The surface that this nanobody covered on the antirestriction protein KlcA from Xenorhabdus was largely helical, with aromatic and aliphatic side chains lying among charged and polar ones. Every structure here was computed, and every change in binding was a prediction rather than a measurement.

The target sequence: MLSGIEPITKKEIRYDRMLAFLPRHFGHYFMNAETYLYNWMDRYAEDYNGDSYSYYELSNQSILICPDSGYSLWSENGSSFKDLSPEQVGITATLFLLNHFIFKTYEQEPKMSEQFSQKYEGLMDYGAGLGQEIWTPIRALID

The starting nanobody: QVQLQESGGGLVQPGGSLRLSCAASGTTYGPVVMGWYRQAPGKERELVASIFRLGQTKYAESVEGRFTISRDNVKNTLYLQMNSLKPEDTAMYYCRDGIRGSWGQGTQVTVSS

In silico complex, binder last:
Amino acid sequence: MLSGIEPITKKEIRYDRMLAFLPRHFGHYFMNAETYLYNWMDRYAEDYNGDSYSYYELSNQSILICPDSGYSLWSENGSSFKDLSPEQVGITATLFLLNHFIFKTYEQEPKMSEQFSQKYEGLMDYGAGLGQEIWTPIRALID
Amino acid sequence: QVQLQESGGGLVQPGGSLRLSCAASGTTYGPVVMGWYRQAPGKERELVASIFRLGQTKYAESVEGRFTISRDNVKNTLYLQMNSLKPEDTAMYYCRDGIRGSWGQGTQVTVSS
């Protein structure tokens, strides 16, 4: 049971500090992380043709990157959902982003891989705390 | 404090099949990466297969095409389907949390006429 877990809050990174966000959290992979996110949105977000993004640091040391718009999403596991909110899209995309870098760093940079894994679990905790109506589509897309 | 419990081992004839299971507890969402390892008598423990939460897999060359790793993220359970078993597959099989390094207690697989 997850009762007793402190609420997880998010802090939006100011526009003038956004250039440091990806280097802070992805190190020397920061350009790869940016490319992965845009390619993921191109592939899995219906009618995506670019967007602006907001960046968040979570109180449990995780991260969240959200588009300004909502989108319908699909995933390779066969799930799809129409008209997800910007936050639902952001949580989903950020979870896929983090998983990719867990895999990419697992063998040669295990400390980095562990740090990405901790961020992945922290974002899962954040998403689950938003309530089942919000969380259930996200959970289905990443299962 | 991930706890791992293997099951499904046993005695089987060459060419037979077994399915191993590993239940993970002590974590809300299960380990991000899990793997099967094996250790034959007198040998070092070796990787058999690993799988990441979103489905990426790796296999040892000796088992590729015969063994299939999978996981059920709802049940937090890891599986190894072992087909076309050979006597050289005889070993103690261990489940492992690949990030935290926790091991299960092992389940014995014996392939013998």
């Amino acid at each position: 049971m997850l009762s007793g877990i402190e609420p997880i809050t998010k802090k939006e990174i100011r526009y003038d500090r956004m250039l440091a966000f990806l280097p802070r959290h992805f190190g020397h992979y920061f350009m790869n992380a940016e490319t992965y996110l845009y390619n993921w949105m191109d592939r899995y977000a219906e009618d995506y043709n670019g967007d602006s993004y907001s960046y968040y640091e979570l109180s449990n040391q995780s991260i969240l990157i959200c588009p300004d718009s909502g989108y319908s999403l699909w995933s390779e596991n066969g799930s799809s959902f129409k008209d997800l909110s910007p936050e639902q899209v952001g949580i989903t995309a950020t979870l896929f982003l983090l998983n990719h870098f867990i895999f990419k760093t697992y063998e040669q940079e295990p400390k980095m891989s562990e740090q990405f894994s901790q961020k992945y679990e922290g974002l899962m905790d954040y998403g689950a705390g938003l309530g089942q109506e919000i969380w259930t589509p996200i959970r289905a897309l990443i299962d | 404090q991930v706890q791992l419990q293997e099951s499904g081992g046993g005695l089987v004839q060459p060419g037979g099949s077994l399915r191993l299971s590993c239940a993970a507890s002590g974590t809300t969402y299960g380990p991000v990466v899990m793997g099967w390892y094996r250790q034959a008598p007198g040998k070092e423990r070796e990787l058999v297969a690993s799988i990441f939460r979103l489905g990426q897999t790796k296999y040892a060359e000796s088992v590729e095409g015969r063994f299939t790793i999978s996981r059920d993220n709802v049940k937090n359970t890891l599986y190894l389907q072992m087909n076309s078993l050979k006597p050289e597959d005889t070993a103690m099989y261990y489940c492992r949390d690949g990030i935290r390094g926790s091991w299960g207690q092992g389940t014995q697989v014996t392939v013998s006429s």

Numbering ran sequentially along each chain and followed no antibody scheme. At the outset, the binder's CDR2 lay across the target's Phe96, Asn99, Ile102 and Phe103, CDR1 reached Met124 and Asp125, and all three loops met Tyr106. Each mutant was compared with the incumbent, the best design up to that point.

The F52L+R100G mutant looked like a step backward in the predictions. The binder's Phe52, in CDR2, had rested against the target's Ile102, Phe103 and Tyr106, while Arg100 in CDR3 had formed a salt bridge with Glu121. The mutant could not be placed reliably, and the cost could not be divided between the lost ring and the lost charge.

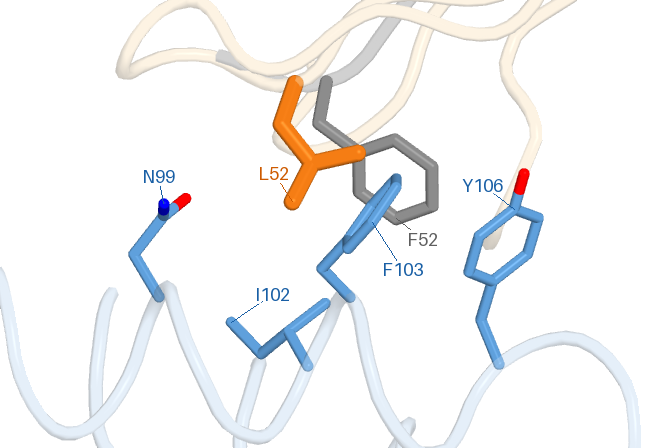
F52L near the target's Asn99, Ile102, Phe103 and Tyr106, with the old side chain in gray, the new one in orange and target residues in blue. Throughout, dashed lines are the polar contacts of just the one model drawn; only those that persist from model to model count as bonds in the text.

G98A lowered predicted binding. Gly98 in CDR3 had made a backbone hydrogen bond to the target's Tyr106, and with alanine no dependable binding mode emerged. Perhaps even a methyl group crowded this close approach, or the loop needed a backbone conformation that favors glycine.

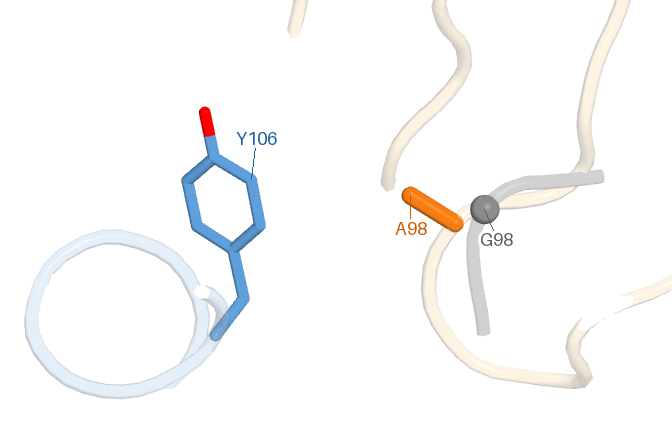
G98A beside the target's Tyr106.

The T28K+L54N substitutions were about neutral for predicted affinity, so the starting design stayed. In CDR1, Thr28 had made no lasting contact, whereas lysine formed a salt bridge with the target's Asp125. In CDR2, Leu54 had touched Phe96, Asn99 and Ile142; asparagine kept only Asn99, adding a hydrogen bond to it while the binder's Gln56 lost its own. Polar gains may have offset the lost hydrophobic contact.

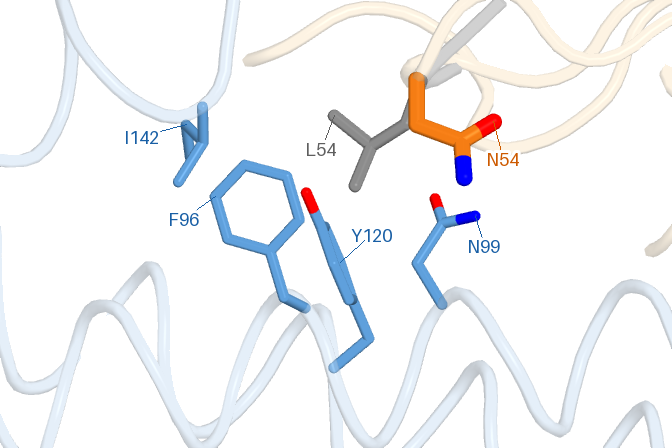
L54N with the target's Phe96, Asn99, Tyr120 and Ile142.

Carrying Y29M, the binder formed a weaker predicted interaction than the incumbent. Tyr29 in CDR1 had lain against the target's Met124 and Asp125 and hydrogen-bonded to the aspartate. Methionine offered neither a ring nor a side-chain donor, which may explain why its placement was uncertain.

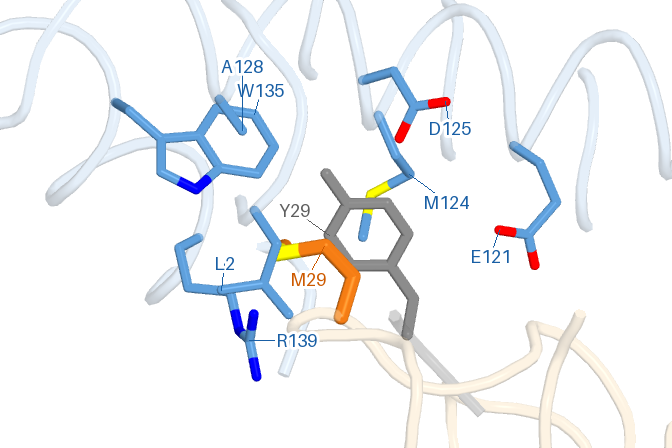
Y29M among target residues including Glu121, Met124, Asp125 and Ala128.

In the modelled complex, the G98L variant bound less favorably than the incumbent. As with alanine, no trustworthy arrangement replaced the one in which this CDR3 backbone bonded to the target's Tyr106. Both a small and a large side chain had now cost something, suggesting that the position preferred none.

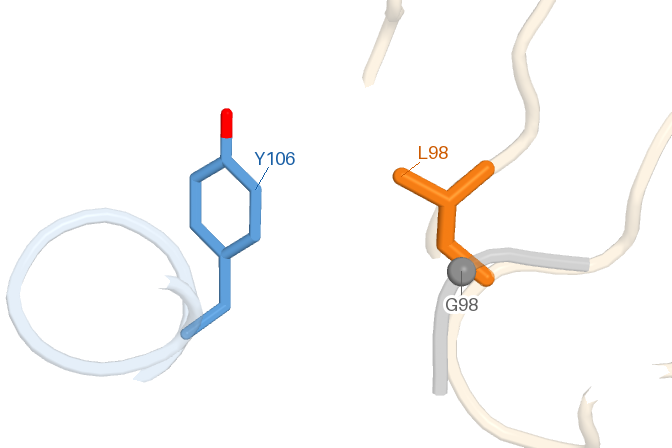
G98L beside the target's Tyr106.

The L54F mutant looked like a computed setback. Leucine had fitted against the target's Phe96, Asn99 and Ile142, but the phenylalanine version found no convincing fit. A rigid ring was plausibly too bulky for this site, however hydrophobic it was.

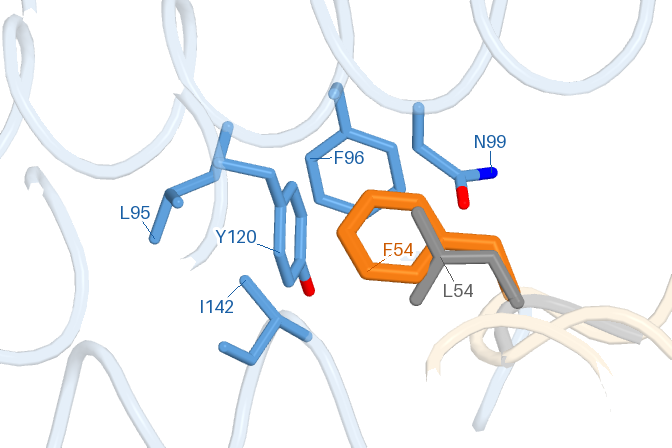
L54F with the target's Leu95, Phe96, Asn99, Tyr120 and Ile142.

Y29H raised predicted binding and gave a new incumbent. Histidine preserved the tyrosine's contact with the target's Met124 and its hydrogen bond to Asp125, although it no longer lay against the aspartate. Set beside methionine, this suggested that a ring able to donate a hydrogen bond suited the site. The contacts did not explain why histidine beat tyrosine.

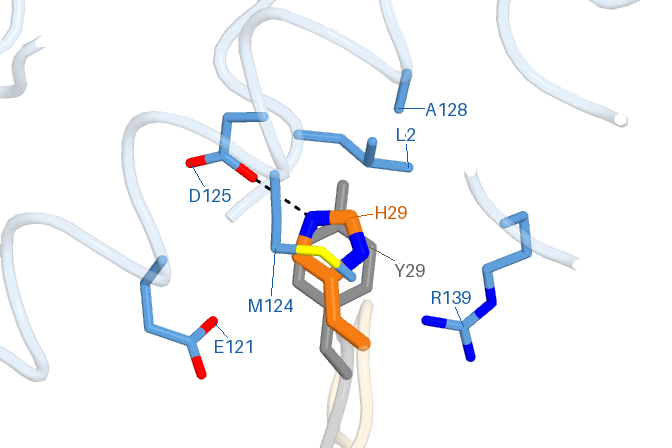
Y29H among target residues including Glu121, Met124, Asp125 and Ala128.

The F52I+R96F substitutions sharply reduced predicted affinity. Isoleucine removed the binder's ring from the target's Ile102, Phe103 and Tyr106, while phenylalanine replaced a CDR3 arginine that had only grazed Tyr106. The complex could not be modelled with confidence, and this mutant alone could not apportion the loss.

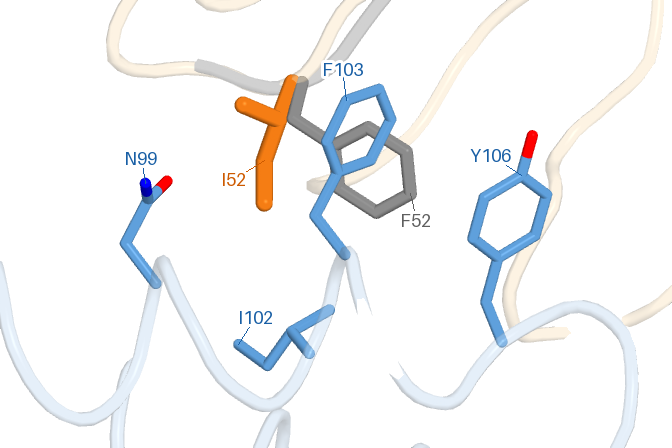
F52I with the target's Asn99, Ile102, Phe103 and Tyr106.

Carrying R96F alone, the binder made a weaker computed interaction than the incumbent. Both residues merely brushed the target's Tyr106, so the contacts offered no explanation. The drop was smaller than that of the double mutant, implying that F52I had added a cost of its own.

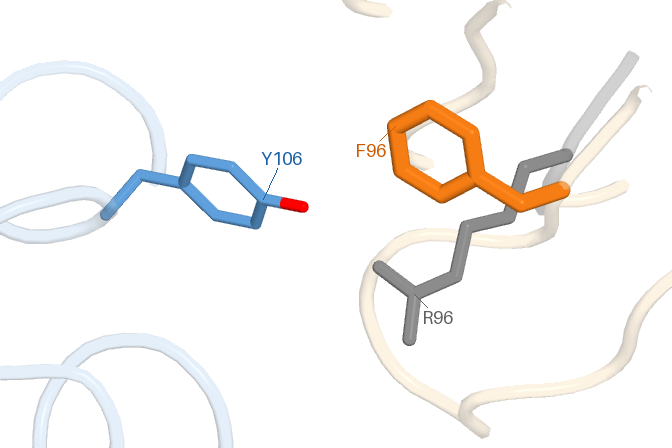
R96F near the target's Tyr106.

The L54I variant bound more favorably in the model and became the incumbent, retaining His29. Isoleucine still touched the target's Phe96 and Asn99 but exchanged Ile142 for Tyr120. Because leucine and isoleucine are isomers, the gain probably came from shape, with branching nearer the backbone suiting this mostly hydrophobic site.

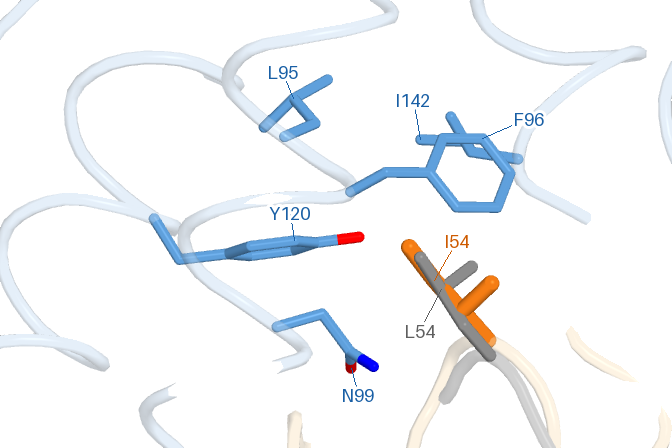
L54I with the target's Leu95, Phe96, Asn99, Tyr120 and Ile142.

The S50R+R53Y mutant looked like a large improvement in the predictions, and both CDR2 replacements were carried forward. Ser50 had made no consistent contact, whereas arginine lay along the target's Tyr106 and formed a salt bridge with Glu107. Arg53 had touched Tyr120 but sat near the like charge of the target's Arg139. Tyrosine kept Tyr120, added Met124 and hydrogen-bonded to Arg139.

Nearby, the binder's Ile54 gained contact with Ile142 and a backbone hydrogen bond to Asn99, while its Lys58 lost contact with Phe103. In effect, a positive charge had moved from beside an arginine to beside a glutamate. That was a plausible source of the gain, but neither replacement could be credited alone.

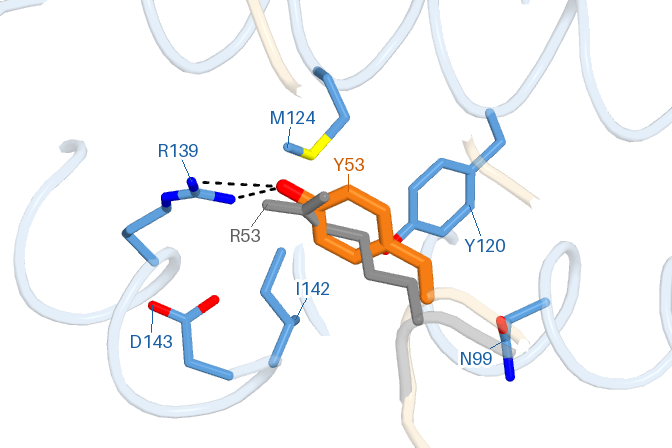
R53Y among target residues including Tyr120, Met124 and Arg139.

F52V lowered predicted binding. Valine kept the target's Ile102 and Phe103 and touched Asn99, but it did not reach Tyr106, and the binder's Val32 lost Ile102. The short side chain apparently could not span the patch that the ring had covered.

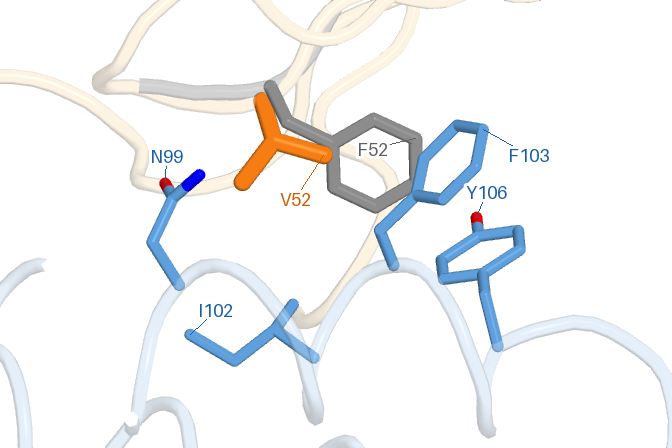
F52V with the target's Asn99, Ile102, Phe103 and Tyr106.

The Y53S substitution left predicted affinity about unchanged, and tyrosine was kept. Serine gave up the target's Met124 and Arg139 but still touched Tyr120 and now hydrogen-bonded to it, while the binder's framework residue Asn73 gained a hydrogen bond to Asp143. The ring therefore seemed dispensable. The earlier large gain may have owed more to adding Arg50, removing Arg53, or both.

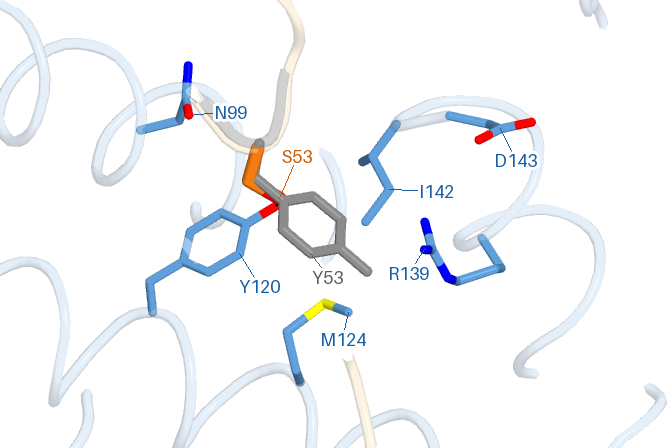
Y53S among target residues including Tyr120, Met124, Arg139 and Asp143.

Carrying V33S, the binder formed a weaker modelled interaction than the incumbent. Val33 in CDR1 had leaned on the target's Tyr106; serine held no stable contact, and the binder shifted. Its His29 left Met124 for Asp125, Ala128 and a backbone hydrogen bond to Trp135, while its Val32 lost Ile102 and Tyr120. This small hydrophobic contact seemed to have helped position the whole loop.

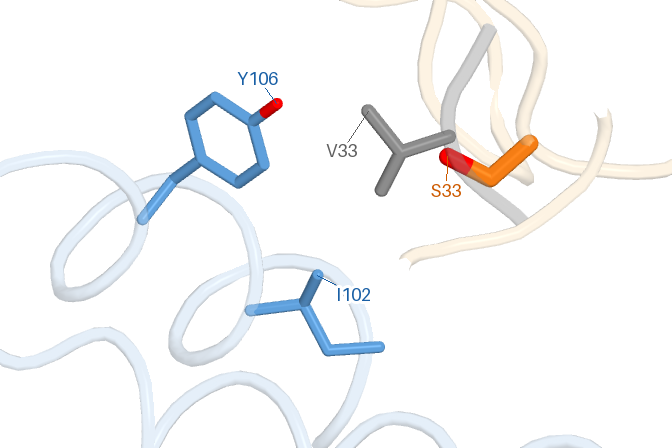
V33S with the target's Ile102 and Tyr106.

In the computed complex, the Y53H+I54K variant bound far less favorably than the incumbent. It replaced the tyrosine touching the target's Tyr120, Met124 and Arg139 and the isoleucine seated among Phe96, Asn99, Tyr120 and Ile142, and no credible placement was found. Since position 53 had tolerated serine, a charge in the hydrophobic site at 54 was the likelier cause, though neither replacement was tested alone.

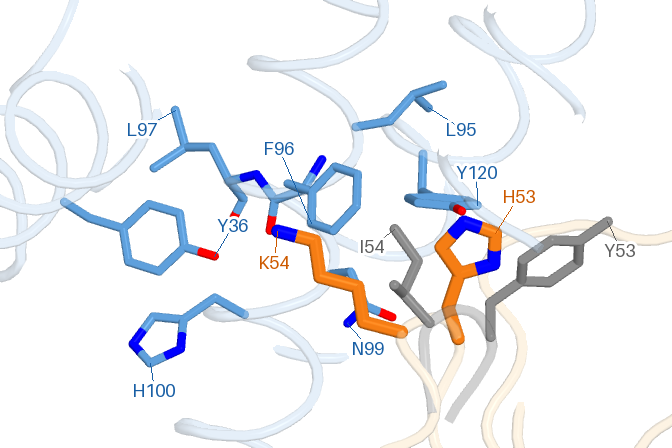
Y53H+I54K laid onto the earlier design's pose, with target residues including Phe96, Asn99, His100 and Tyr120.

The F52L mutant looked like a large step backward in the predictions. With the binder's Arg100 present this time, losing the ring against the target's Ile102, Phe103 and Tyr106 was enough to leave the binding mode unresolved. Leucine, isoleucine and valine had all appeared only in poorer designs, suggesting that the patch needed a flat aromatic face as well as hydrophobicity.

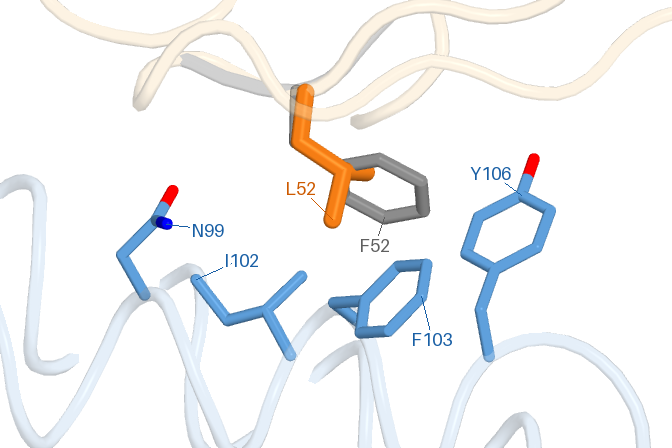
F52L laid onto the earlier design's pose, with the target's Asn99, Ile102, Phe103 and Tyr106.

The best design overall was Y29H+S50R+R53Y+L54I, which had a confidently modelled interface and was predicted to bind far better than the starting nanobody.

Its sequence: QVQLQESGGGLVQPGGSLRLSCAASGTTHGPVVMGWYRQAPGKERELVARIFYIGQTKYAESVEGRFTISRDNVKNTLYLQMNSLKPEDTAMYYCRDGIRGSWGQGTQVTVSS

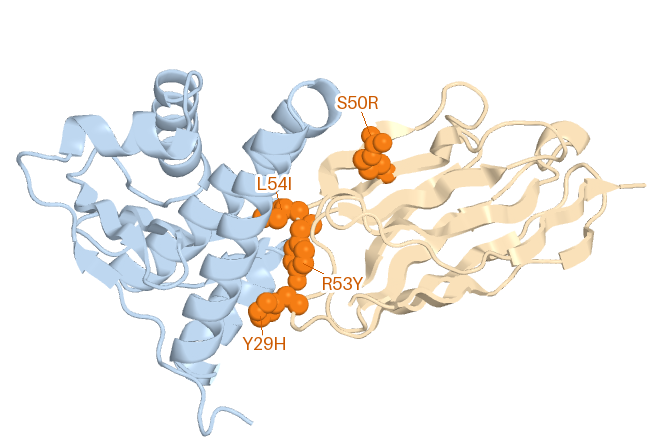
The whole final complex, with the target in pale blue, the binder in pale orange and the side chains that differ from the start as orange spheres.

The predictions favored a binder built around the target's Ile102, Phe103 and Tyr106, with phenylalanine at binder position 52, a small hydrophobic residue at 33 and glycine at 98. They preferred isoleucine at 54, against the target's Phe96 and Tyr120, and a hydrogen-bonding ring at 29, with histidine best, against Met124 and Asp125. The favored design also faced the target's Glu107 with Arg50 and Lys58, faced Glu121 with Arg100, and put an uncharged tyrosine near Arg139 at 53, where serine did about as well, although these charge pairings were never tested singly.

The predictions argued against aliphatic residues at binder position 52, added side chains at 98, methionine at 29, serine at 33, and phenylalanine at 54 or 96. With less certainty, they also argued against a positive charge at 53 or 54.